# Changing a minibinder against endoribonuclease YbeY

The surface of YbeY covered by this binder was built from helices, strands and an adjoining loop. A helix presented tyrosine, tryptophan and lysine side chains, a neighbouring strand offered nonpolar side chains and exposed backbone, and the loop mixed methionines with acidic residues. The target came from an Actinomycetes bacterium, and the binder was a helical protein of 64 residues.

Target sequence: MTIEVINTSGQLVPATEINSLLTFALLELQLNPECEINVSFVDDDYMTELHIKWMDEPGSTDVLSFPMDMPDTPGEAVTLGDIVISPVVAAEQAKQQGHPIEHEIYILATHGLLHILGYDHADKAEEKVMFDLQEKIVRDWQKGL

Starting binder: LKRVYELRQNRYMLREMAKTEEGKKFARELIAEAEELLAKEEDPISRRFIRGAIKFLKKIIAKN

Here is the predicted structure of the unmutated complex.
Amino acid sequence: MTIEVINTSGQLVPATEINSLLTFALLELQLNPECEINVSFVDDDYMTELHIKWMDEPGSTDVLSFPMDMPDTPGEAVTLGDIVISPVVAAEQAKQQGHPIEHEIYILATHGLLHILGYDHADKAEEKVMFDLQEKIVRDWQKGL
Amino acid sequence: LKRVYELRQNRYMLREMAKTEEGKKFARELIAEAEELLAKEEDPISRRFIRGAIKFLKKIIAKN
Repeated sequence: MTIEVINTSGQLVPATEINSLLTFALLELQLNPECEINVSFVDDDYMTELHIKWMDEPGSTDVLSFPMDMPDTPGEAVTLGDIVISPVVAAEQAKQQGHPIEHEIYILATHGLLHILGYDHADKAEEKVMFDLQEKIVRDWQKGL
Repeated sequence: LKRVYELRQNRYMLREMAKTEEGKKFARELIAEAEELLAKEEDPISRRFIRGAIKFLKKIIAKN
């Protein structure tokens, strides 16, 4: 297993489920499951620092992604990147949308992975495909385990 | 910092640009800039990102 979950947020997070989810997502996307991904759950002060530093935007946010390498062939195992999540912002968003915090975190982690893989192109149609794909991955992971 | 941020957004475009000598020169300039940033960077997540960007840029230059 090459997915590492690090929690410095001070909140409880579903680390085992995130590892399982992202492993499932790699297989669904026909990527080598030996690809490396780090997922970091952080407090809002740290997220705010990263958000300002790398995005030049004030305040915290729900997820940031830091893409690193891209596979040249489908079977190549590479370090894909880091996904950074605020469970505090995730909890606020889950409340607003009326679903459990764990579900919001699953969506955010999958969103971060798809962003690392380049699904967030400028085309609006591709953005919709990305949204539909992340929902399908989480749903299938939960149902077809 | 701004040019490293562009690396985050533009990896696909950089891979295509590295097929030219001008793109390779740009990638080498980004590597030099990223190495300067890394020398001063103390945050572990930011350091991993900068190192990953350098490794990616070196890979696409070497392959083209």

All structures and effects here were computed, with each verdict resting on a predicted interface and none on an experiment. In each round, a script made changes to the binder, and the result was compared with the best design so far.

## Round 1: R8S and I45K

Together, R8S and I45K were predicted to be neutral and were not kept. In the binder's first helix, R8 had hydrogen-bonded to the backbone of target S65 and lain against P67. Serine only grazed P67, but binder Y5 and Q9 picked up bonds to S65. In the fourth helix, I45 had nestled among target Y46, L50, F66 and V84, whereas lysine lay against S40 and Y46. The new contacts may have offset the losses.

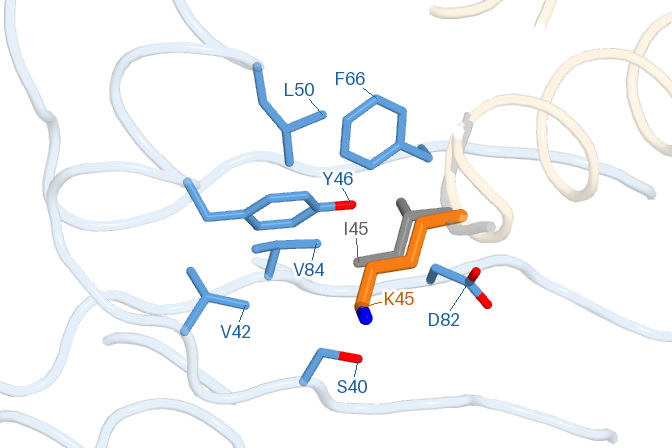
I45K near target S40, Y46, F66 and V84, with the old side chain in gray, the new one in orange and the target's residues in blue. Only one of the repeated predictions is pictured each time, with dashes for its possible hydrogen bonds; the discussion ignores those that don't recur across predictions.

## Round 2: D43Y and F49H

D43Y with F49H sharply reduced predicted binding. Binder D43, in the loop before the fourth helix, had hydrogen-bonded to target Y46, while binder F49 had sat against target W54, F66 and P67. The variant could not be placed reliably, so its contacts were unknown and neither change could be singled out.

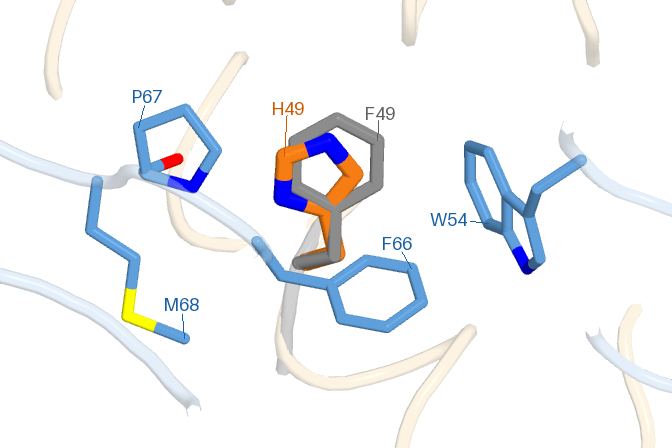
F49H with target W54, F66, P67 and M68.

## Round 3: I45M

I45M was predicted to be deleterious. Methionine retained target Y46 but lost L50, F66 and V84. Both side chains are nonpolar, so shape was the likelier cause: compact, branched isoleucine seemed to fit this patch better than a flexible, unbranched chain.

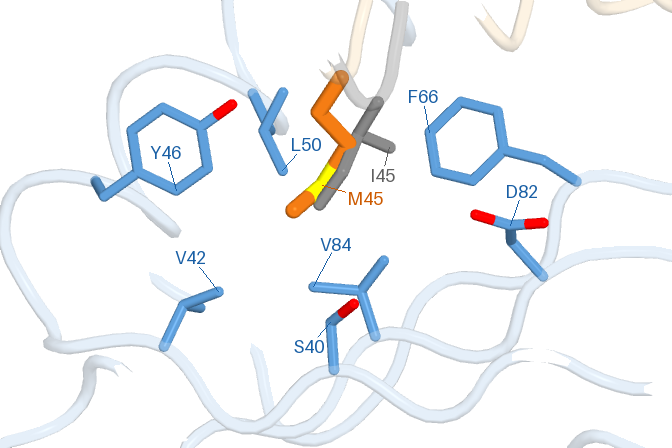
I45M with target Y46, L50, F66 and V84.

## Round 4: L1W and Y5F

L1W and Y5F left predicted binding essentially unchanged and were not adopted. At the binder's N-terminus, tryptophan kept the leucine's contact with target W54 but lost K53. Phenylalanine covered target W54 and M55 just as tyrosine had, suggesting that the hydroxyl added little in this design.

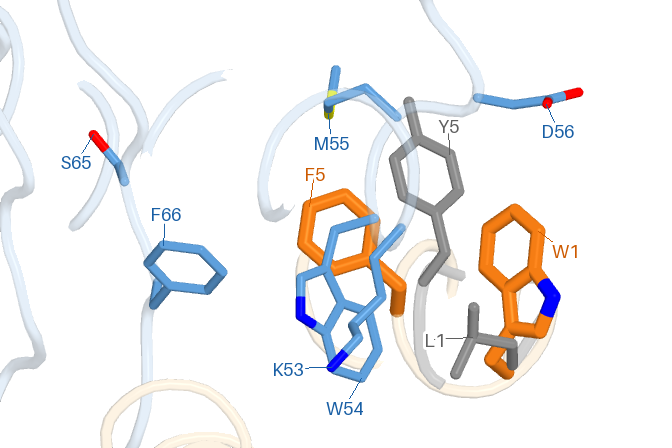
L1W and Y5F beside target K53, W54 and M55.

## Round 5: F49S

Predicted binding fell with F49S. Serine still met target W54 and F66 but no longer reached P67. A small polar side chain buries much less surface than a ring, which probably mattered against these aromatic partners.

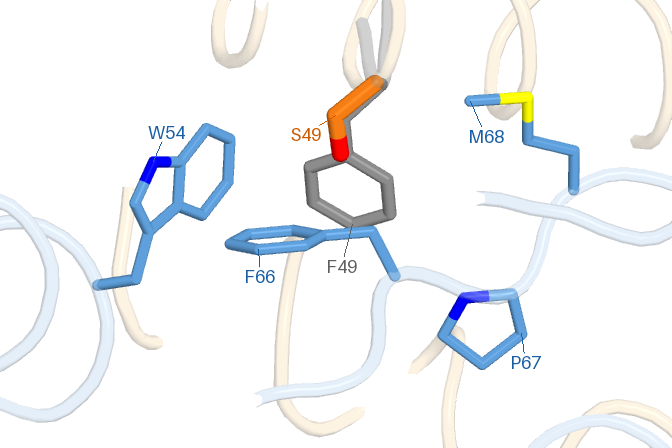
F49S with target W54, F66 and P67.

## Round 6: V4D and K59M

The combination of V4D and K59M was predicted to be strongly deleterious. Binder position 4 had no lasting contact with the target in either form. Binder K59, late in the fourth helix, had formed salt bridges with target D69, D72 and E76, whereas methionine only brushed D72. The binder shifted, and its R15 left target M70. Losing a positive charge beside the acidic loop was a plausible cause, although V4D might also have disturbed the first helix.

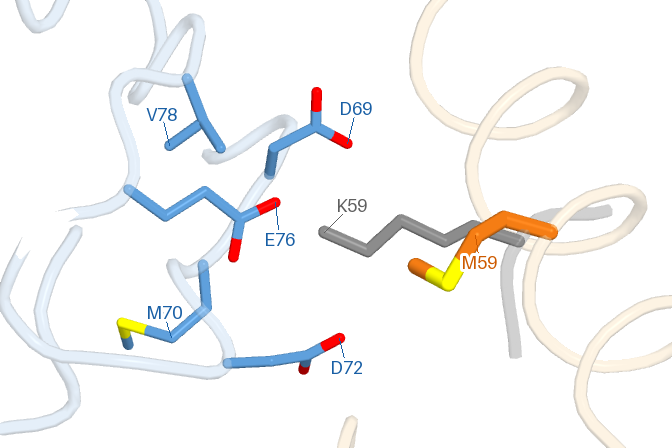
K59M near target D69, M70, D72 and E76.

## Round 7: R11L and F49W

R11L with F49W improved predicted binding, and this variant became the best design so far. In the binder's second helix, leucine gave up the arginine's hydrogen bonds to the backbone of target D69 and I116, but lay along the stretch from P67 to M70. Tryptophan at binder position 49 kept target W54 and F66, reached M68 and hydrogen-bonded to the backbone of P67, a bond that phenylalanine cannot make. Both changes offered nonpolar surface to target M68, and their shares of the gain were not separated.

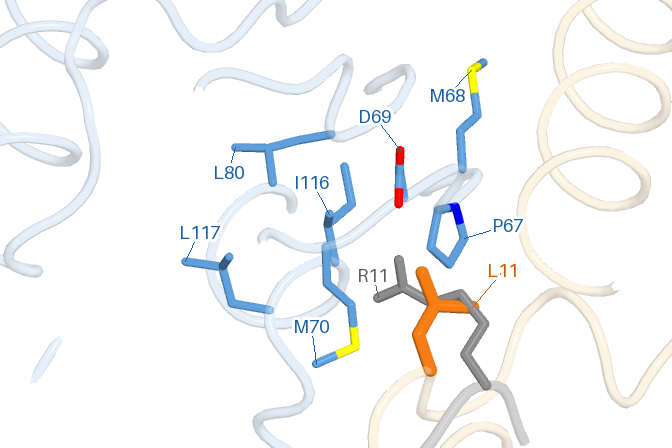
R11L beside target P67, M68, D69, M70 and I116.

## Round 8: E41F

E41F lowered predicted binding. Binder E41, in the loop before the fourth helix, had formed a salt bridge with target K53. Phenylalanine rested against K53 and W54, but the added packing apparently did not repay the lost charge pair.

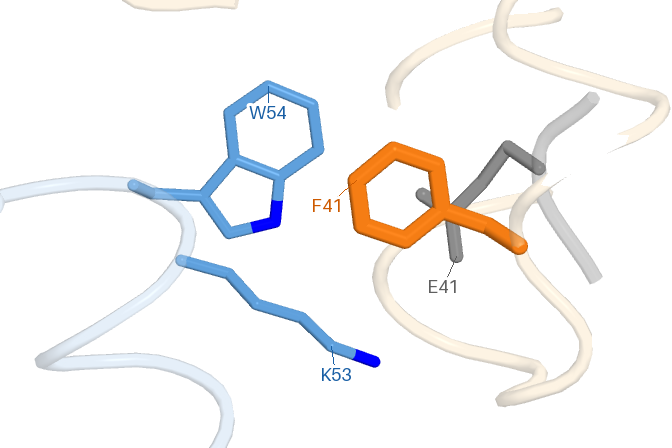
E41F beside target K53 and W54.

## Round 9: I45M

Made in the design carrying L11 and W49, I45M was again predicted to be deleterious. Isoleucine had fitted against target Y46, F66 and V84, while methionine only skimmed Y46 and D82. The preference for isoleucine thus survived the change of background.

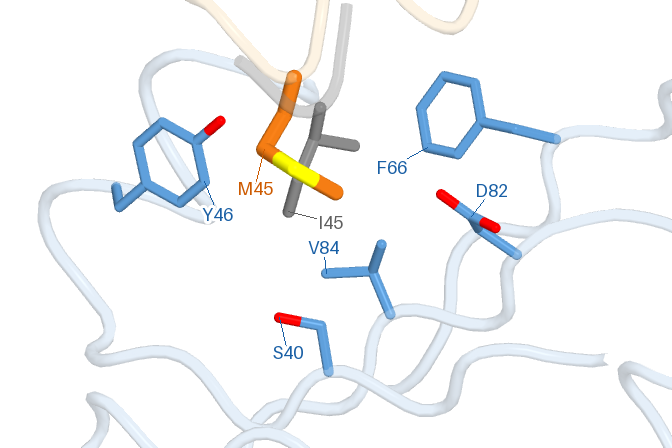
I45M with target Y46, F66, D82 and V84.

## Round 10: A32K and I45M

Pairing A32K with I45M also reduced predicted binding. Binder position 32, in the third helix, made no stable target contact as alanine or lysine. Methionine again lost target F66 and V84, and since I45M alone had been unfavourable, it could account for the result.

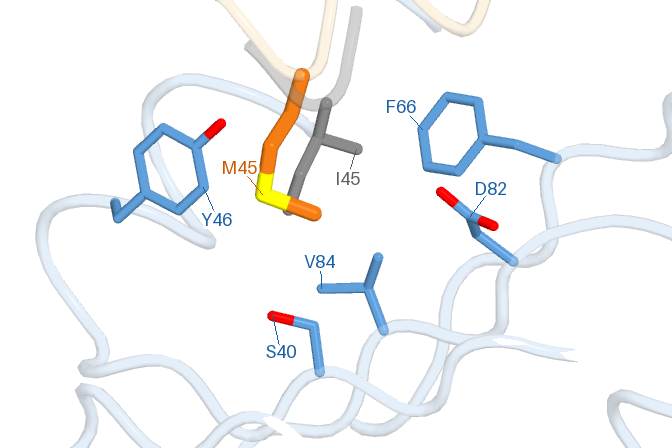
I45M near target S40, Y46, F66 and V84.

## Round 11: L7A and D43M

L7A and D43M were jointly predicted to be deleterious. Binder L7 had only grazed target P67, and alanine lost that contact. Methionine at binder position 43 spread over target Y46, E49 and L50 but gave up the aspartate's hydrogen bond to Y46. The backbone of binder I45 bonded to Y46 instead, so the contacts offered no clear explanation.

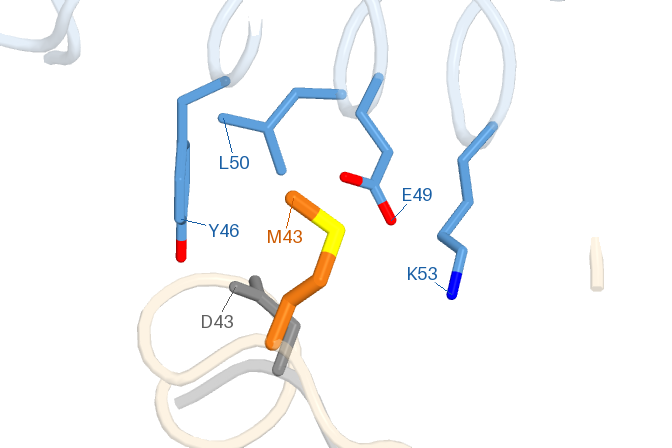
D43M with target Y46, E49, L50 and K53.

## Round 12: Y12E

With Y12E, predicted binding declined. The tyrosine, in the binder's second helix, had covered target M70 and L117, whereas glutamate scarcely reached M70. A smaller, negatively charged side chain was probably a poor partner for nonpolar residues beside an acidic loop.

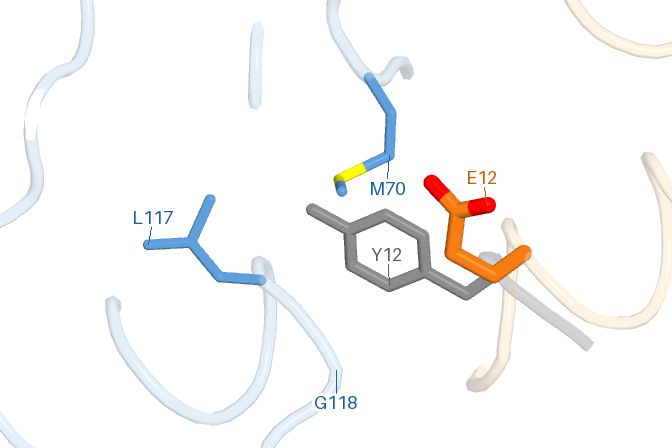
Y12E near target M70, L117 and G118.

## Round 13: R48K

R48K was predicted to be strongly deleterious. Like the arginine in the binder's fourth helix, lysine lay against target M68 and formed a salt bridge with D82. Arginine's flat guanidinium group can pair with a carboxylate in ways that lysine cannot, but the contacts did not explain so large a loss.

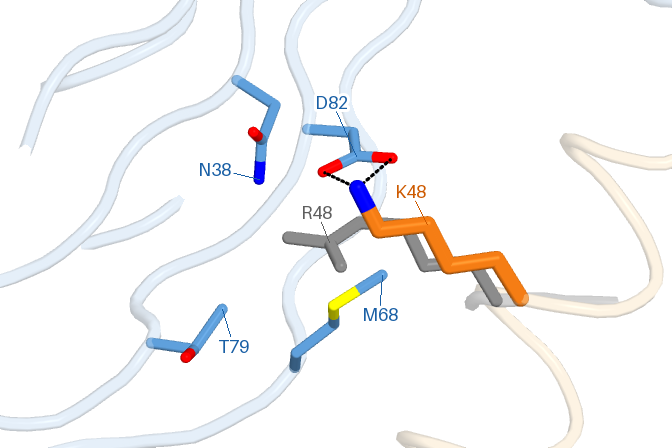
R48K with target N38, M68, T79 and D82.

## Round 14: F56I and K59Y

Predicted binding dropped steeply with F56I and K59Y. Isoleucine at binder position 56 kept the phenylalanine's contacts with target D69 and M70. Tyrosine at position 59 traded salt bridges to target D69 and D72 for a hydrogen bond to D72, and the binder moved. As in round 6, a large loss accompanied removal of this lysine, which implicated its charge without isolating it.

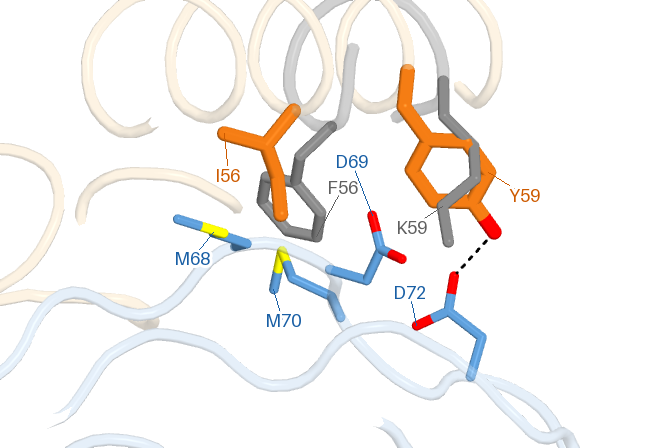
F56I and K59Y beside target M68, D69, M70 and D72.

## Round 15: E41K and G52S

E41K with G52S greatly reduced predicted binding. The charge reversal at binder position 41 removed the salt bridge to target K53. Binder G52, in the fourth helix, had lightly touched target M68, while serine hydrogen-bonded to N38 in a shifted pose. Repulsion between the lysines was a reasonable suspect, although G52S could have contributed.

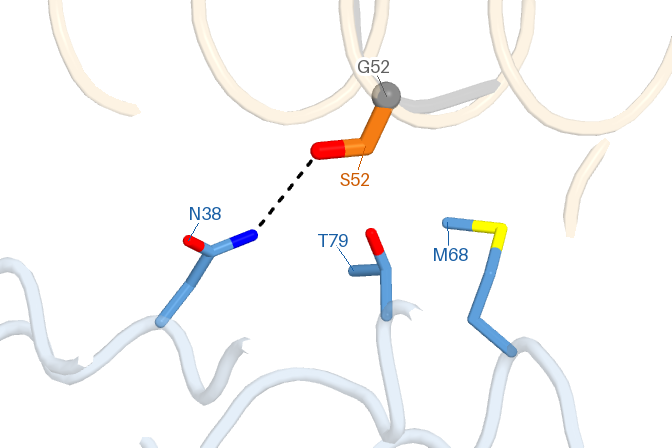
G52S near target N38, M68 and T79, with the old binder laid onto the new pose.

## Round 16: L11R and Y12N

L11R and Y12N were predicted to be deleterious as a pair. The restored arginine recovered its bonds to the backbone of target D69 and I116 but lost M68. Asparagine kept target M70 and lost L117. Both changes reduced nonpolar coverage, so this round did not establish the value of binder L11 alone.

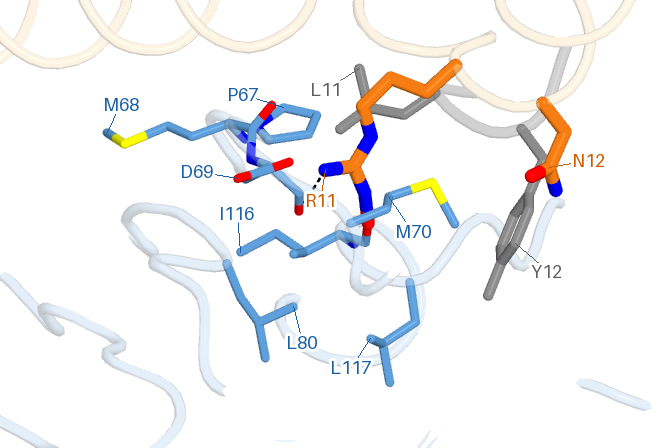
L11R and Y12N with target P67, M68, M70, I116 and L117.

## Round 17: R8M

R8M was predicted to be strongly beneficial and was carried forward. The arginine had lain against target M55 and F66 and bonded to the backbone of S65. Methionine met target M68 instead, while binder Y5 took over the bond to S65 and the contact with F66. A flexible, uncharged side chain probably suited this largely nonpolar site, sparing the cost of partly burying a charge. Serine had also removed that charge in round 1, but it offered little packing and came with I45K.

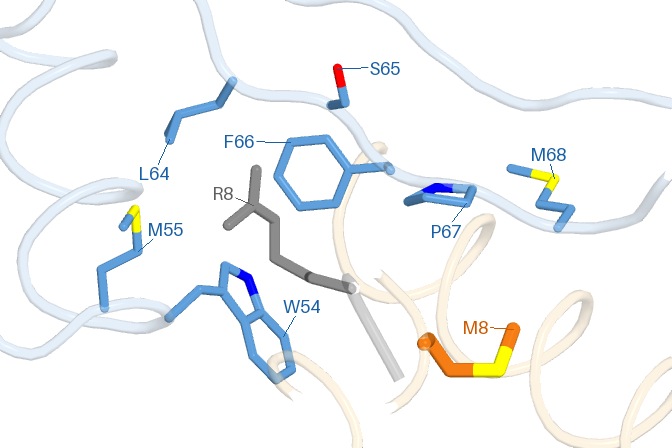
R8M with target M55, S65, F66, P67 and M68.

## Round 18: Y12R

Y12R made no appreciable difference to predicted binding and was not retained. In this background, binder Y12 had only slight contact with target M70. Arginine lay against M70 and hydrogen-bonded to the backbone of L117. Its length and positive charge may explain why it was tolerated where glutamate had not been, though the backgrounds differed.

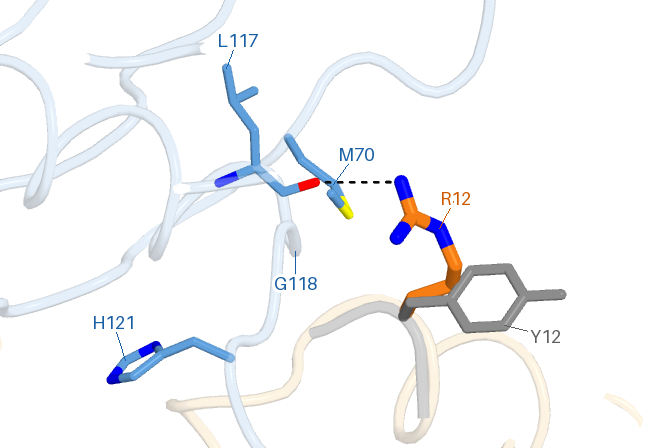
Y12R near target M70, L117, G118 and H121.

## Round 19: E41D and G52Y

E41D with G52Y was predicted to be neutral, leaving the best design so far in place. Aspartate preserved the salt bridge to target K53. Tyrosine reached target M68 and T79, while binder M8 lost M68 and binder I45 lost F66, perhaps cancelling any gain. Room for a large ring at binder position 52 made the charge reversal a likelier cause of the loss in round 15.

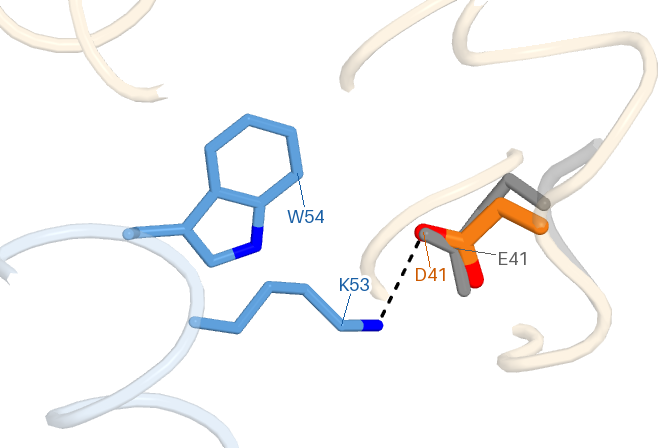
E41D beside target K53 and W54.

## The final design

The best design overall came from round 17 and carried R8M, R11L and F49W. Its interface was predicted with confidence, and its predicted binding was much better than that of the starting binder.

Final binder: LKRVYELMQNLYMLREMAKTEEGKKFARELIAEAEELLAKEEDPISRRWIRGAIKFLKKIIAKN

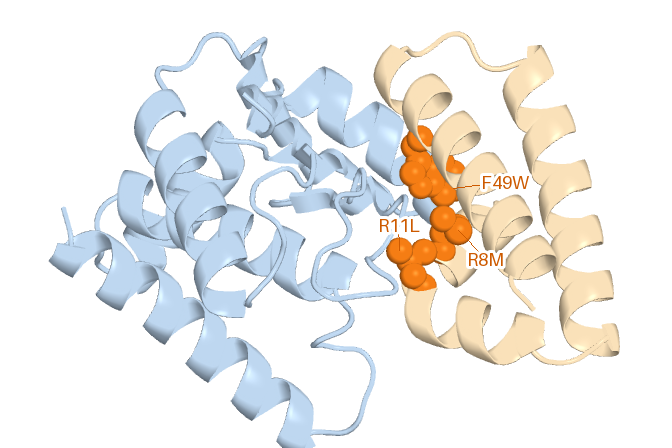
The whole final complex, with the target in pale blue, the binder in pale orange and the side chains that differ from the start as orange spheres.

## What this target wants from a binder

The predictions favored a nonpolar centre over target W54, F66, P67, M68 and M70. On the binder, that meant methionine at position 8, an aromatic ring at 5, branched isoleucine at 45, and leucine at 11 together with tryptophan at 49. Position 12 accepted tyrosine or arginine.

Around that centre, they favored complementary charges: an acid at binder position 41 for target K53, arginine specifically at 48 for target D82, and lysine at 59 for the target's acidic loop. Aspartate at binder position 43, bonded to target Y46, also appeared worth keeping, although the evidence for positions 43 and 59 came only from paired changes.

The changes to avoid, by these predictions, were serine at binder position 49, methionine at 45, glutamate at 12, lysine at 48, and loss of the charge at 41 or 59. Extra packing at the rim brought no predicted gain when it cost a salt bridge.